# Antibody variants against a Phytophthora Myb-like protein

The target is a Myb-like domain-containing protein from Phytophthora parasitica.

Target sequence: MASPPSTRATRGRGRPRNQDVDAVAASWNDEDVRVLFELRYKTMATRFEGAKTSKQVNEAWSLVASQLCVNRVKVFTTTQCRAKMG

Starting antibody Fv, with heavy (HC) and light (LC) chains each numbered sequentially: VH: QVQLQQSGPRLVRPSQTLSLTCAISGDSASITSSIWSWIRQSPSRGLEWLGRTNFFLYWLNDYAVSVKSRITVNPDTSRNQFTLQLNSVTPEDTALYYCARILKGPDNYRPAFDYWGQGTLVTVSS VL: QSALTQPASVSGSPGQSITISCTGTSSDIGGYDFVSWYQQHPDKAPKVLLYEVSKRASGVSSRFSGSKSGNTASLTISGLQAEDQADYHCSSLTTDGHLVFGGGTKLTVL

Folding the sequences together gives this model.
């Protein structure tokens, strides 16, 4: 199951929550899912192809989450994005 | 610097469609480079966010639940403008309408509005 | 009516400090740190003062500050000046990616 809020992001106000905070459940609509898919398999395809370590894979997912949040004006964590495509 | 110039009719009959235009100009003011919203203001409801549009791979829209069944926000890249269409209006849609831009930050989303149009008072009346 | 609750009016004398509250729910103010504040003079469009709870927009005086605790955000104006007389609106991102506003607060400077 998605990580509990015990590791939630506590960094500065206005920052997107990082992957260790899931206190607010993700609210996915069809458009959010479509954009997530485009980011993972189109926009960031070469980053995932080039990723050779788990750290590099997580960094790629962090970029996906950041771009999704910006373009949807909505908060999704790296963990939530990864789980949704999972 | 970004400038937002609004235009459109100021009187609309009940059951008709309210249609407003927001023209974007200024340095680095391409419609595809930001997120654009419509907001209205009335004495009874105060400020009310209606919806937004932005381009990412294709045009995306998000609308407030209260108007979702009646609203369309349409971008026009050739004229660098976007429009509000609100169908089936009633006198409760009488308001001062604003277009606005989402505030840009260096590396974070900023769900706030830094540039606003001048406002268009639309009266819905028989 | 409005999704966020603000007092209808507040007043203060020049030089004093005042605080305007903005109360919502865990689905907006309590959910994320995306609260913004706007000043609106008569017949003018709103002007952003603060975003992300406490960050000042470009050109905004340090007399304006913001904070948040739980479901309540606050705007504090120190050293009140006559030109601070205006309407003040709060806004928050909702967990659904929408935006909501408070009903507005009229500030009178006596």
């Amino acid at each position: 199951m998605a990580s509990p809020p015990s590791t939630r992001a506590t960094r500065g106000r206005g920052r997107p929550r990082n992957q260790d905070v899931d206190a607010v459940a993700a609210s996915w609509n069809d458009e959010d899912v479509r954009v997530l898919f485009e980011l993972r398999y189109k926009t960031m395809a070469t980053r995932f192809e080039g990723a050779k370590t788990s750290k590099q894979v997580n960094e790629a997912w962090s970029l996906v989450a950041s771009q999704l949040c910006v373009n949807r004006v909505k908060v999704f964590t790296t963990t939530q994005c990864r789980a949704k495509m999972g | 610097q970004v400038q937002l110039q609004q235009s459109g009719p100021r009187l609309v009959r009940p059951s008709q469609t309210l249609s407003l235009t927001c023209a974007i100009s200024g340095d680095s003011a391409s419609i595809t480079s930001s997120i654009w919203s419509w907001i209205r203001q009335s004495p009874s409801r105060g400020l009310e966010w209606l919806g937004r549009t932005n381009f990412f791979l294709y045009w995306l829209n998000d609308y407030a639940v209260s108007v979702k069944s009646r609203i369309t926000v349409n971008p026009d890249t050739s004229r660098n403008q976007f429009t509000l269409q609100l169908n089936s209006v009633t006198p409760e849609d009488t308001a001062l309408y604003y277009c606005a831009r989402i505030l840009k930050g260096p590396d974070n989303y900023r769900p706030a509005f830094d540039y606003w149009g001048q406002g268009t008072l639309v009266t819905v009346s028989s | 009516q409005s999704a966020l609750t603000q007092p209808a009016s507040v007043s203060g004398s020049p030089g004093q400090s005042i605080t305007i509250s903005c109360t919502g729910t865990s689905s907006d103010i309590g959910g994320y740190d995306f609260v913004s504040w706007y000043q609106q003079h008569p017949d003018k469009a709103p002007k952003v003062l603060l975003y992300e709870v406490s960050k000042r927009a470009s050109g905004v005086s340090s007399r304006f500050s913001g904070s948040k605790s739980g479901n309540t955000a606050s705007l504090t104006i120190s050293g009140l000046q006559a030109e601070d007389q205006a309407d003040y609106h709060c806004s928050s991102l909702t967990t659904d990616g929408h935006l909501v506003f408070g009903g507005g607060t009229k500030l009178t400077v006596l």

Every structure and outcome here reflects a computed view of the interface, not a laboratory measurement.

1. HC F56T replaces a CDR-H2 phenylalanine that rests against target V35, L39 and N71. Predicted binding is far down on the starting design, which is kept. The variant cannot be placed on the target with confidence, so its contacts are unknown. Threonine is probably too small to cover the largely hydrophobic patch under the ring.

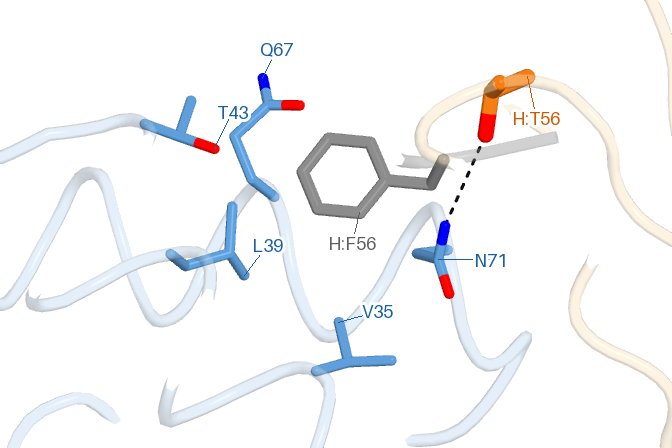
HC F56T, with the old side chain in gray, the new one in orange and target V35, L39, T43, Q67 and N71 in blue. Only one of the repeated predictions is pictured each time, with dashes for its possible hydrogen bonds; the description keeps to bonds found in a majority of the models.

2. HC N61D adds a negative charge at a CDR-H2 position with no consistent target contact. The modelled association is on par with the start, so asparagine stays. The aspartate only grazes target R72, apparently too little for the opposite charges to help, and LC D96 loses its hydrogen bond to target S27.

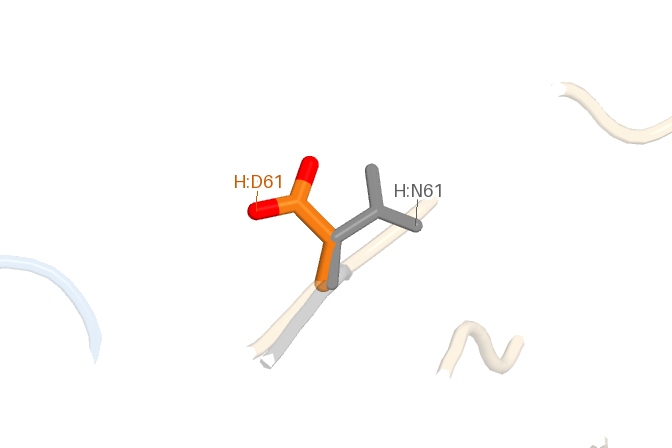
HC N61D, with no target residue near enough to draw.

3. HC Y58R exchanges a CDR-H2 tyrosine that lies against target R34. This variant is predicted to bind better and becomes the best design so far. Arginine forms salt bridges with target E31 and E38, which flank R34 along one face of a helix, and LC D96 gains a backbone hydrogen bond to target K74. Reaching the glutamates plausibly outweighs the nearby positive charge of target R34.

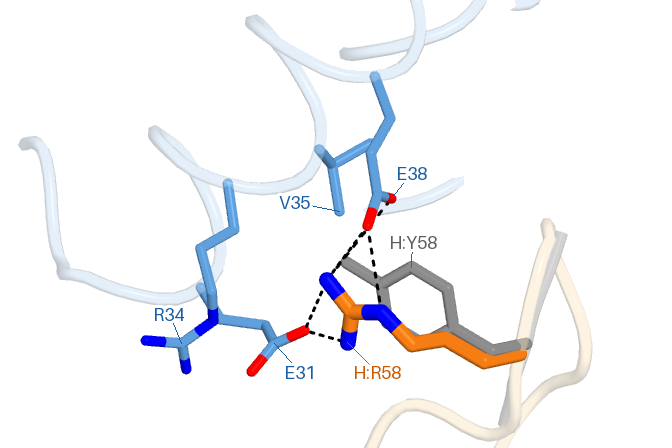
HC Y58R beside target E31, R34, V35 and E38.

4. HC Y109L changes the CDR-H3 tyrosine that covers target C69, V70, K74 and V75. Computed binding goes up, and the replacement is carried forward. Leucine settles against target V73 and K74, and the pose shifts. HC K104 now contacts target V70 and hydrogen-bonds to N71, while the HC P106 backbone hydrogen-bonds to target Q67. HC R58 is no longer close to target R34, though LC D96 loses its bond to target K74. The smaller side chain seems to let more of the loop meet the target.

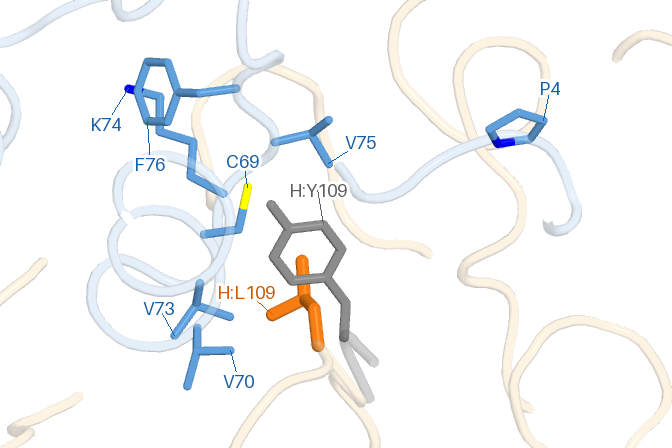
HC Y109L among target residues including C69, V70, V73, K74 and V75.

5. HC F55Y adds a hydroxyl to a CDR-H2 ring that only brushes target N71. The predicted association matches that of the best design so far, and phenylalanine stays. Tyrosine makes the same marginal contact, which suggests that the hydroxyl has no partner within reach.

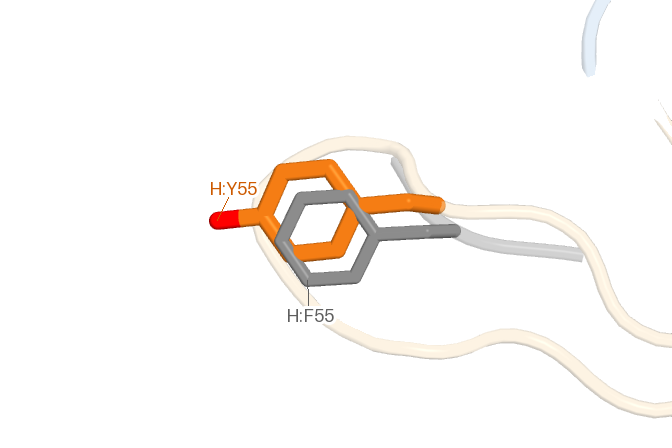
HC F55Y, with no target residue close enough to show.

6. HC R58K keeps a positive charge where arginine pairs with target E31 and E38. The variant is expected to bind worse and is set aside. Lysine makes neither salt bridge and sits near the like charge of target R34, while HC R52 comes close to target R72. Charge alone appears insufficient: lysine is shorter and lacks the broad hydrogen-bonding tip of arginine, so it may suffer repulsion without reaching either glutamate.

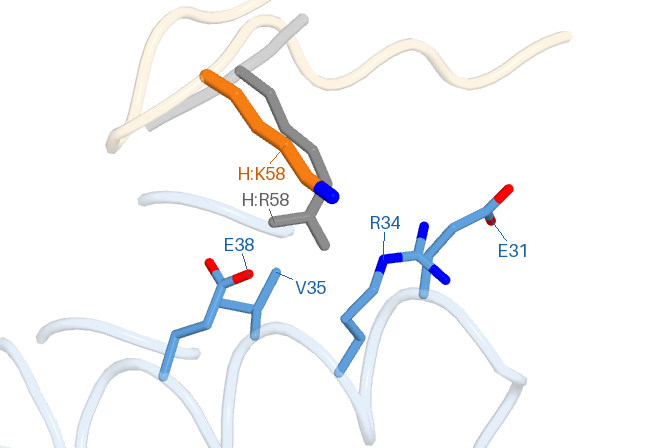
HC R58K beside target E31, R34, V35 and E38.

7. LC G31R puts a long, charged side chain where a CDR-L1 glycine scarcely reaches target V24. Predicted binding is flat, and the replacement is not kept. Arginine has just as little contact with the valine, so its extra length apparently adds no useful packing.

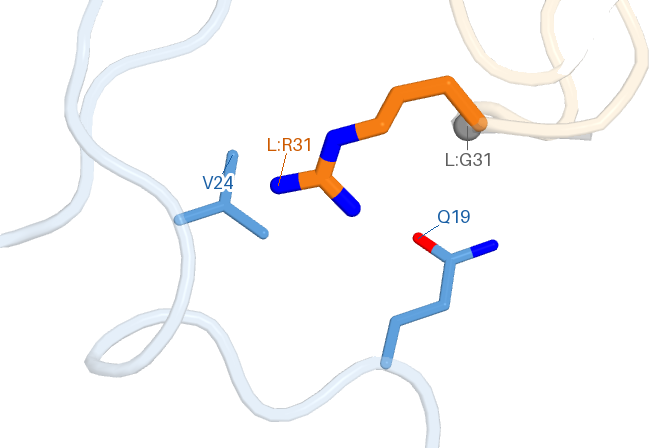
LC G31R with target Q19 and V24.

8. HC F56P replaces the ring lying on target V35, L39 and N71 with proline. The computed association is strongly disfavored relative to the best design so far, which stands. No reliable pose emerges. Proline removes the aromatic surface and restricts the backbone, and either effect could unseat CDR-H2.

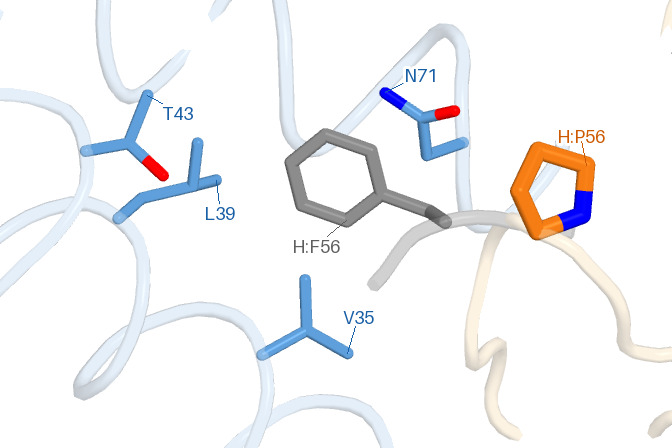
HC F56P laid onto the earlier design's pose, with target V35, L39, T43 and N71.

9. LC G31A adds a single methyl group to the glycine at the edge of target V24. The variant is predicted to bind better and becomes the best design so far. With a shift in pose, alanine fits against the valine. A compact nonpolar group probably suits this spot better than a flexible, charged one, and it may also steady the loop.

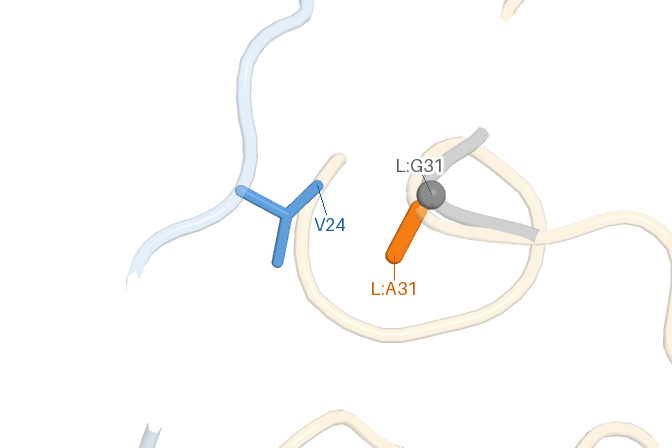
LC G31A next to target V24.

10. HC R58Y returns tyrosine to the position that bridges target E31 and E38. Modelled binding is level with the best design so far, so arginine stays. Tyrosine hydrogen-bonds to target E31 and lies against R34, which may make up for the lost salt bridges. The advantage of arginine in variant 3 thus seems to depend on context, since two other positions and the pose have changed in between.

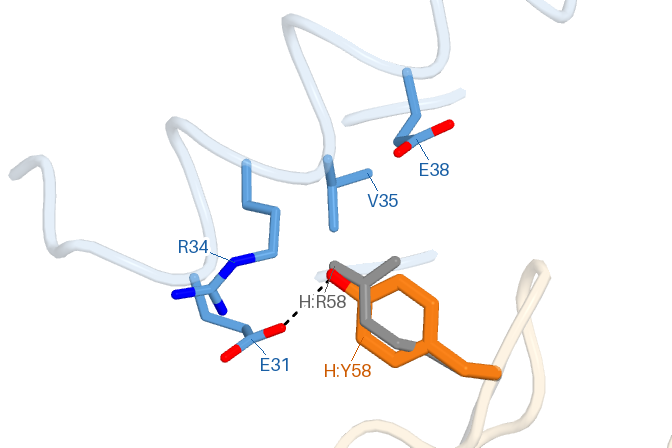
HC R58Y beside target E31, R34, V35 and E38.

11. HC L57R places a positive charge where a CDR-H2 leucine leans on target E38. The predicted association is on par with the best design so far, and leucine is retained. In a shifted pose, arginine touches target E38 and K42 without forming a salt bridge, and HC L60 leaves target V35. Repulsion from target K42 and the lost packing may cancel the added contact.

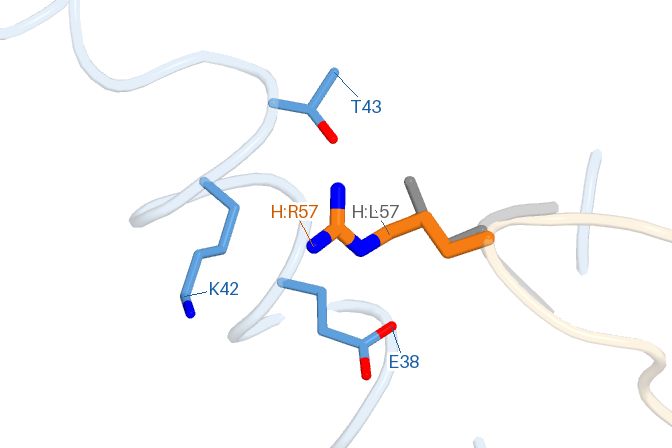
HC L57R with target E38, K42 and T43, the old binder laid onto the new pose.

12. HC L57K swaps the same leucine on target E38 for lysine. This variant is computed to bind about as well and is not adopted. Lysine also rests on the glutamate without a salt bridge. As the pose moves, HC F56 gains contact with target E38, but HC R58 loses its bridge to that residue, HC L60 leaves target V35 and LC D96 releases target S27. The contacts do not explain why these losses cost so little.

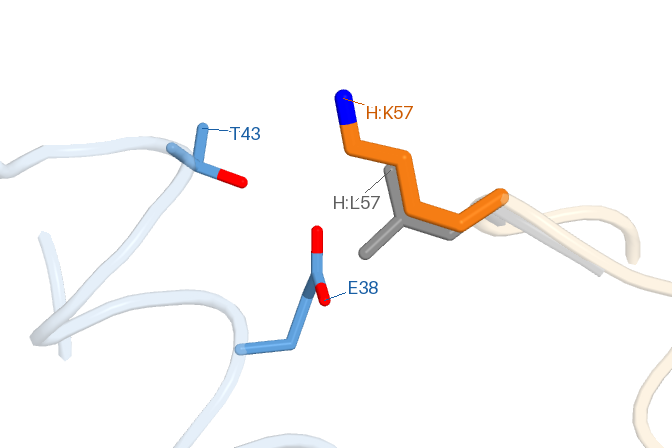
LC-independent view aside, this is HC L57K with target E38 and T43.

13. HC F56T, now made in the best design so far, again removes the ring from target V35, L39 and N71. Predicted binding is down, and phenylalanine stays. Threonine touches and hydrogen-bonds to target N71 in a shifted pose. HC L57 takes up target L39, HC L60 meets target N71 and HC N54 bonds to the backbone of target V70. Meanwhile HC I35, HC P106 and LC Y32 lose their contacts with target V73, Q67 and V24, respectively. Neighbors seem able to fill in for the ring only in part.

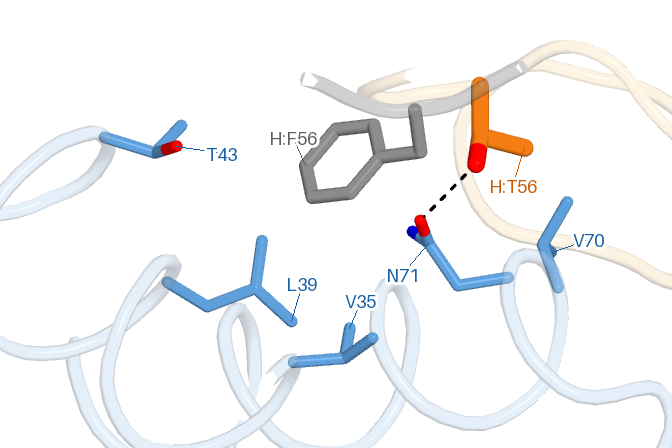
HC F56T among target V35, L39, T43, V70 and N71.

14. LC G97H introduces a ring at a CDR-L3 glycine that skims target V73 and K74. The modelled association is heavily disfavored, so glycine stays. Histidine contacts target K74 and V75 and hydrogen-bonds to the V75 backbone, but LC L93 loses target V73 and LC D96 loses target S27. The bulk probably distorts the loop, at a greater cost than the new contacts repay.

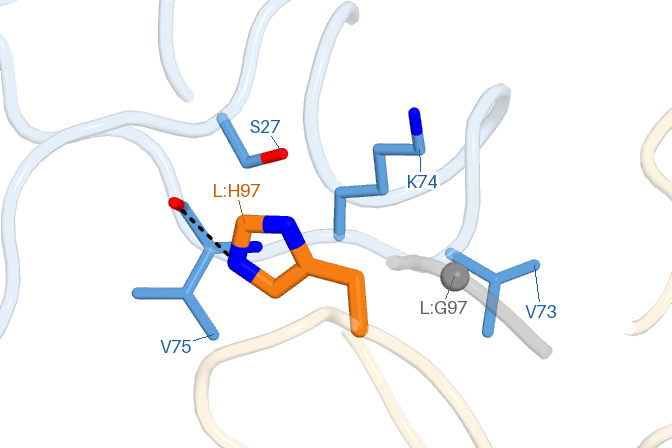
LC G97H with target S27, V73, K74 and V75.

15. HC F56Y adds a hydroxyl to the ring covering target V35, L39 and N71. The variant is predicted to bind about as well and is not carried forward. Tyrosine preserves that packing and adds a hydrogen bond to target T43. The ring appears to be what matters, and the new bond may merely replace one with water.

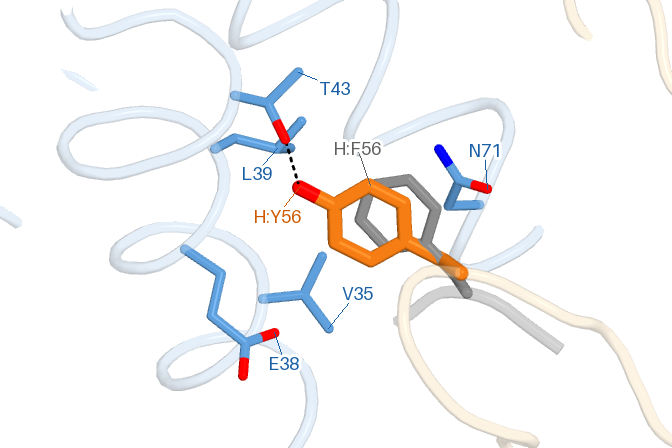
HC F56Y among target V35, E38, L39, T43 and N71.

16. LC F34W enlarges a CDR-L1 ring that sits on target V75. Computed binding falls, and phenylalanine is kept. The pose shifts and tryptophan lands on target V73, which HC I35 no longer contacts. HC N54 gains a hydrogen bond to target N71 and HC L109 reaches target V70, but the larger ring likely spoils the fit around target V73 and V75.

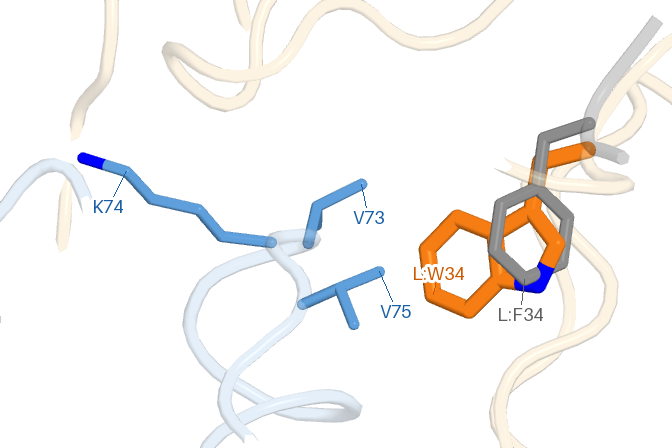
LC F34W with target V73, K74 and V75.

17. HC G105A adds a methyl to a CDR-H3 glycine on the fringe of target V70. The expected association is on par with the best design so far, and glycine stays. Alanine remains peripheral, which may explain why it adds so little. Elsewhere HC N54 gains a hydrogen bond to target N71 and LC T95 meets target V24, without evident benefit.

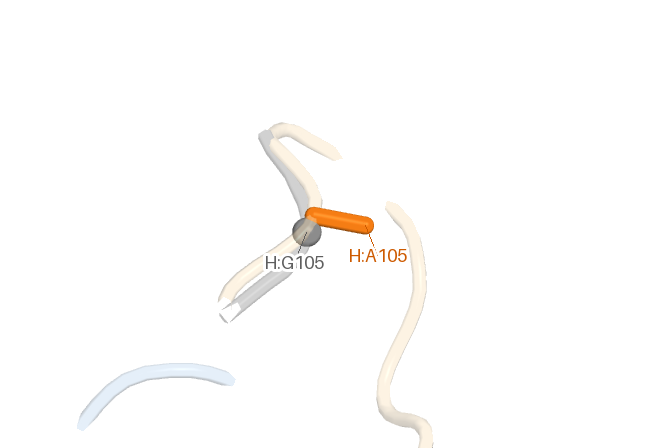
HC G105A, with no target residue near enough to draw.

18. HC R52P removes a CDR-H2 arginine that hydrogen-bonds to the backbone of target R72 and lies against V73. The variant is predicted to bind about as well and is not kept. Proline retains only the contact with target V73. In the shifted pose, HC W49 joins it there, HC N54 gains a bond to target N71 and LC T95 replaces LC Y32 on target V24, while HC L60 and LC D96 lose target V35 and S27, respectively. These gains and losses may roughly balance.

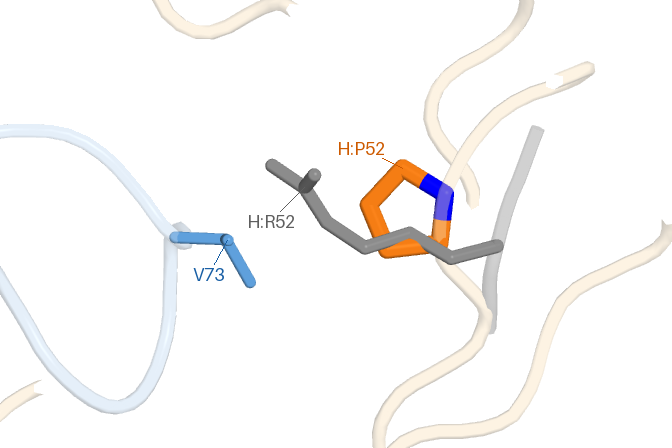
HC R52P with target V73, the old binder laid onto the new pose.

The best design overall carries HC Y58R/Y109L and LC G31A. It is predicted to bind far better than the start, and its interface is modelled with confidence.

Final sequence: VH: QVQLQQSGPRLVRPSQTLSLTCAISGDSASITSSIWSWIRQSPSRGLEWLGRTNFFLRWLNDYAVSVKSRITVNPDTSRNQFTLQLNSVTPEDTALYYCARILKGPDNLRPAFDYWGQGTLVTVSS VL: QSALTQPASVSGSPGQSITISCTGTSSDIGAYDFVSWYQQHPDKAPKVLLYEVSKRASGVSSRFSGSKSGNTASLTISGLQAEDQADYHCSSLTTDGHLVFGGGTKLTVL

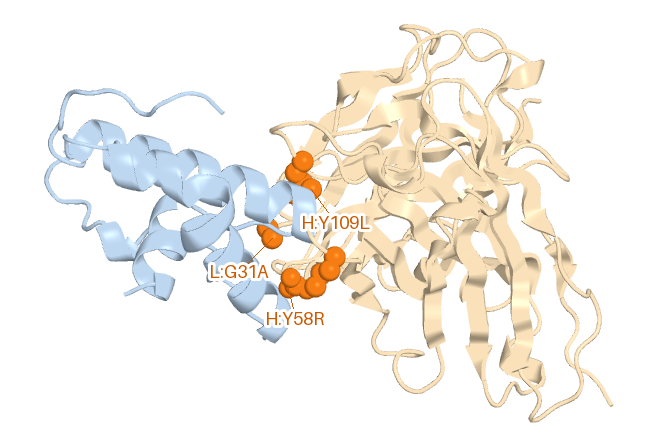
The final complex, with the target in pale blue, the binder in pale orange and the side chains that differ from the start as orange spheres.

On the target's helices, the predictions favor an aromatic ring at HC 56, either phenylalanine or tyrosine, over target V35, L39 and N71. HC 58 is best filled by a side chain that reaches target E31: arginine also bridges to target E38, though tyrosine does about as well in the final setting. Leucine is preferred to tyrosine at HC 109, probably because it lets HC K104 and HC P106 engage target V70, N71 and Q67.

On the target's loops, they favor closely fitted nonpolar groups: alanine at LC 31 against target V24, and phenylalanine at LC 34 against target V75. HC I35, LC Y32 and LC L93 add packing, and HC D62 pairs with target R72, but these positions are not varied. The replacements to avoid are threonine or proline at HC 56, lysine at HC 58, tryptophan at LC 34 and histidine in place of glycine at LC 97. Extra charge at HC 57, HC 61 or LC 31 forms no salt bridge and brings no predicted gain.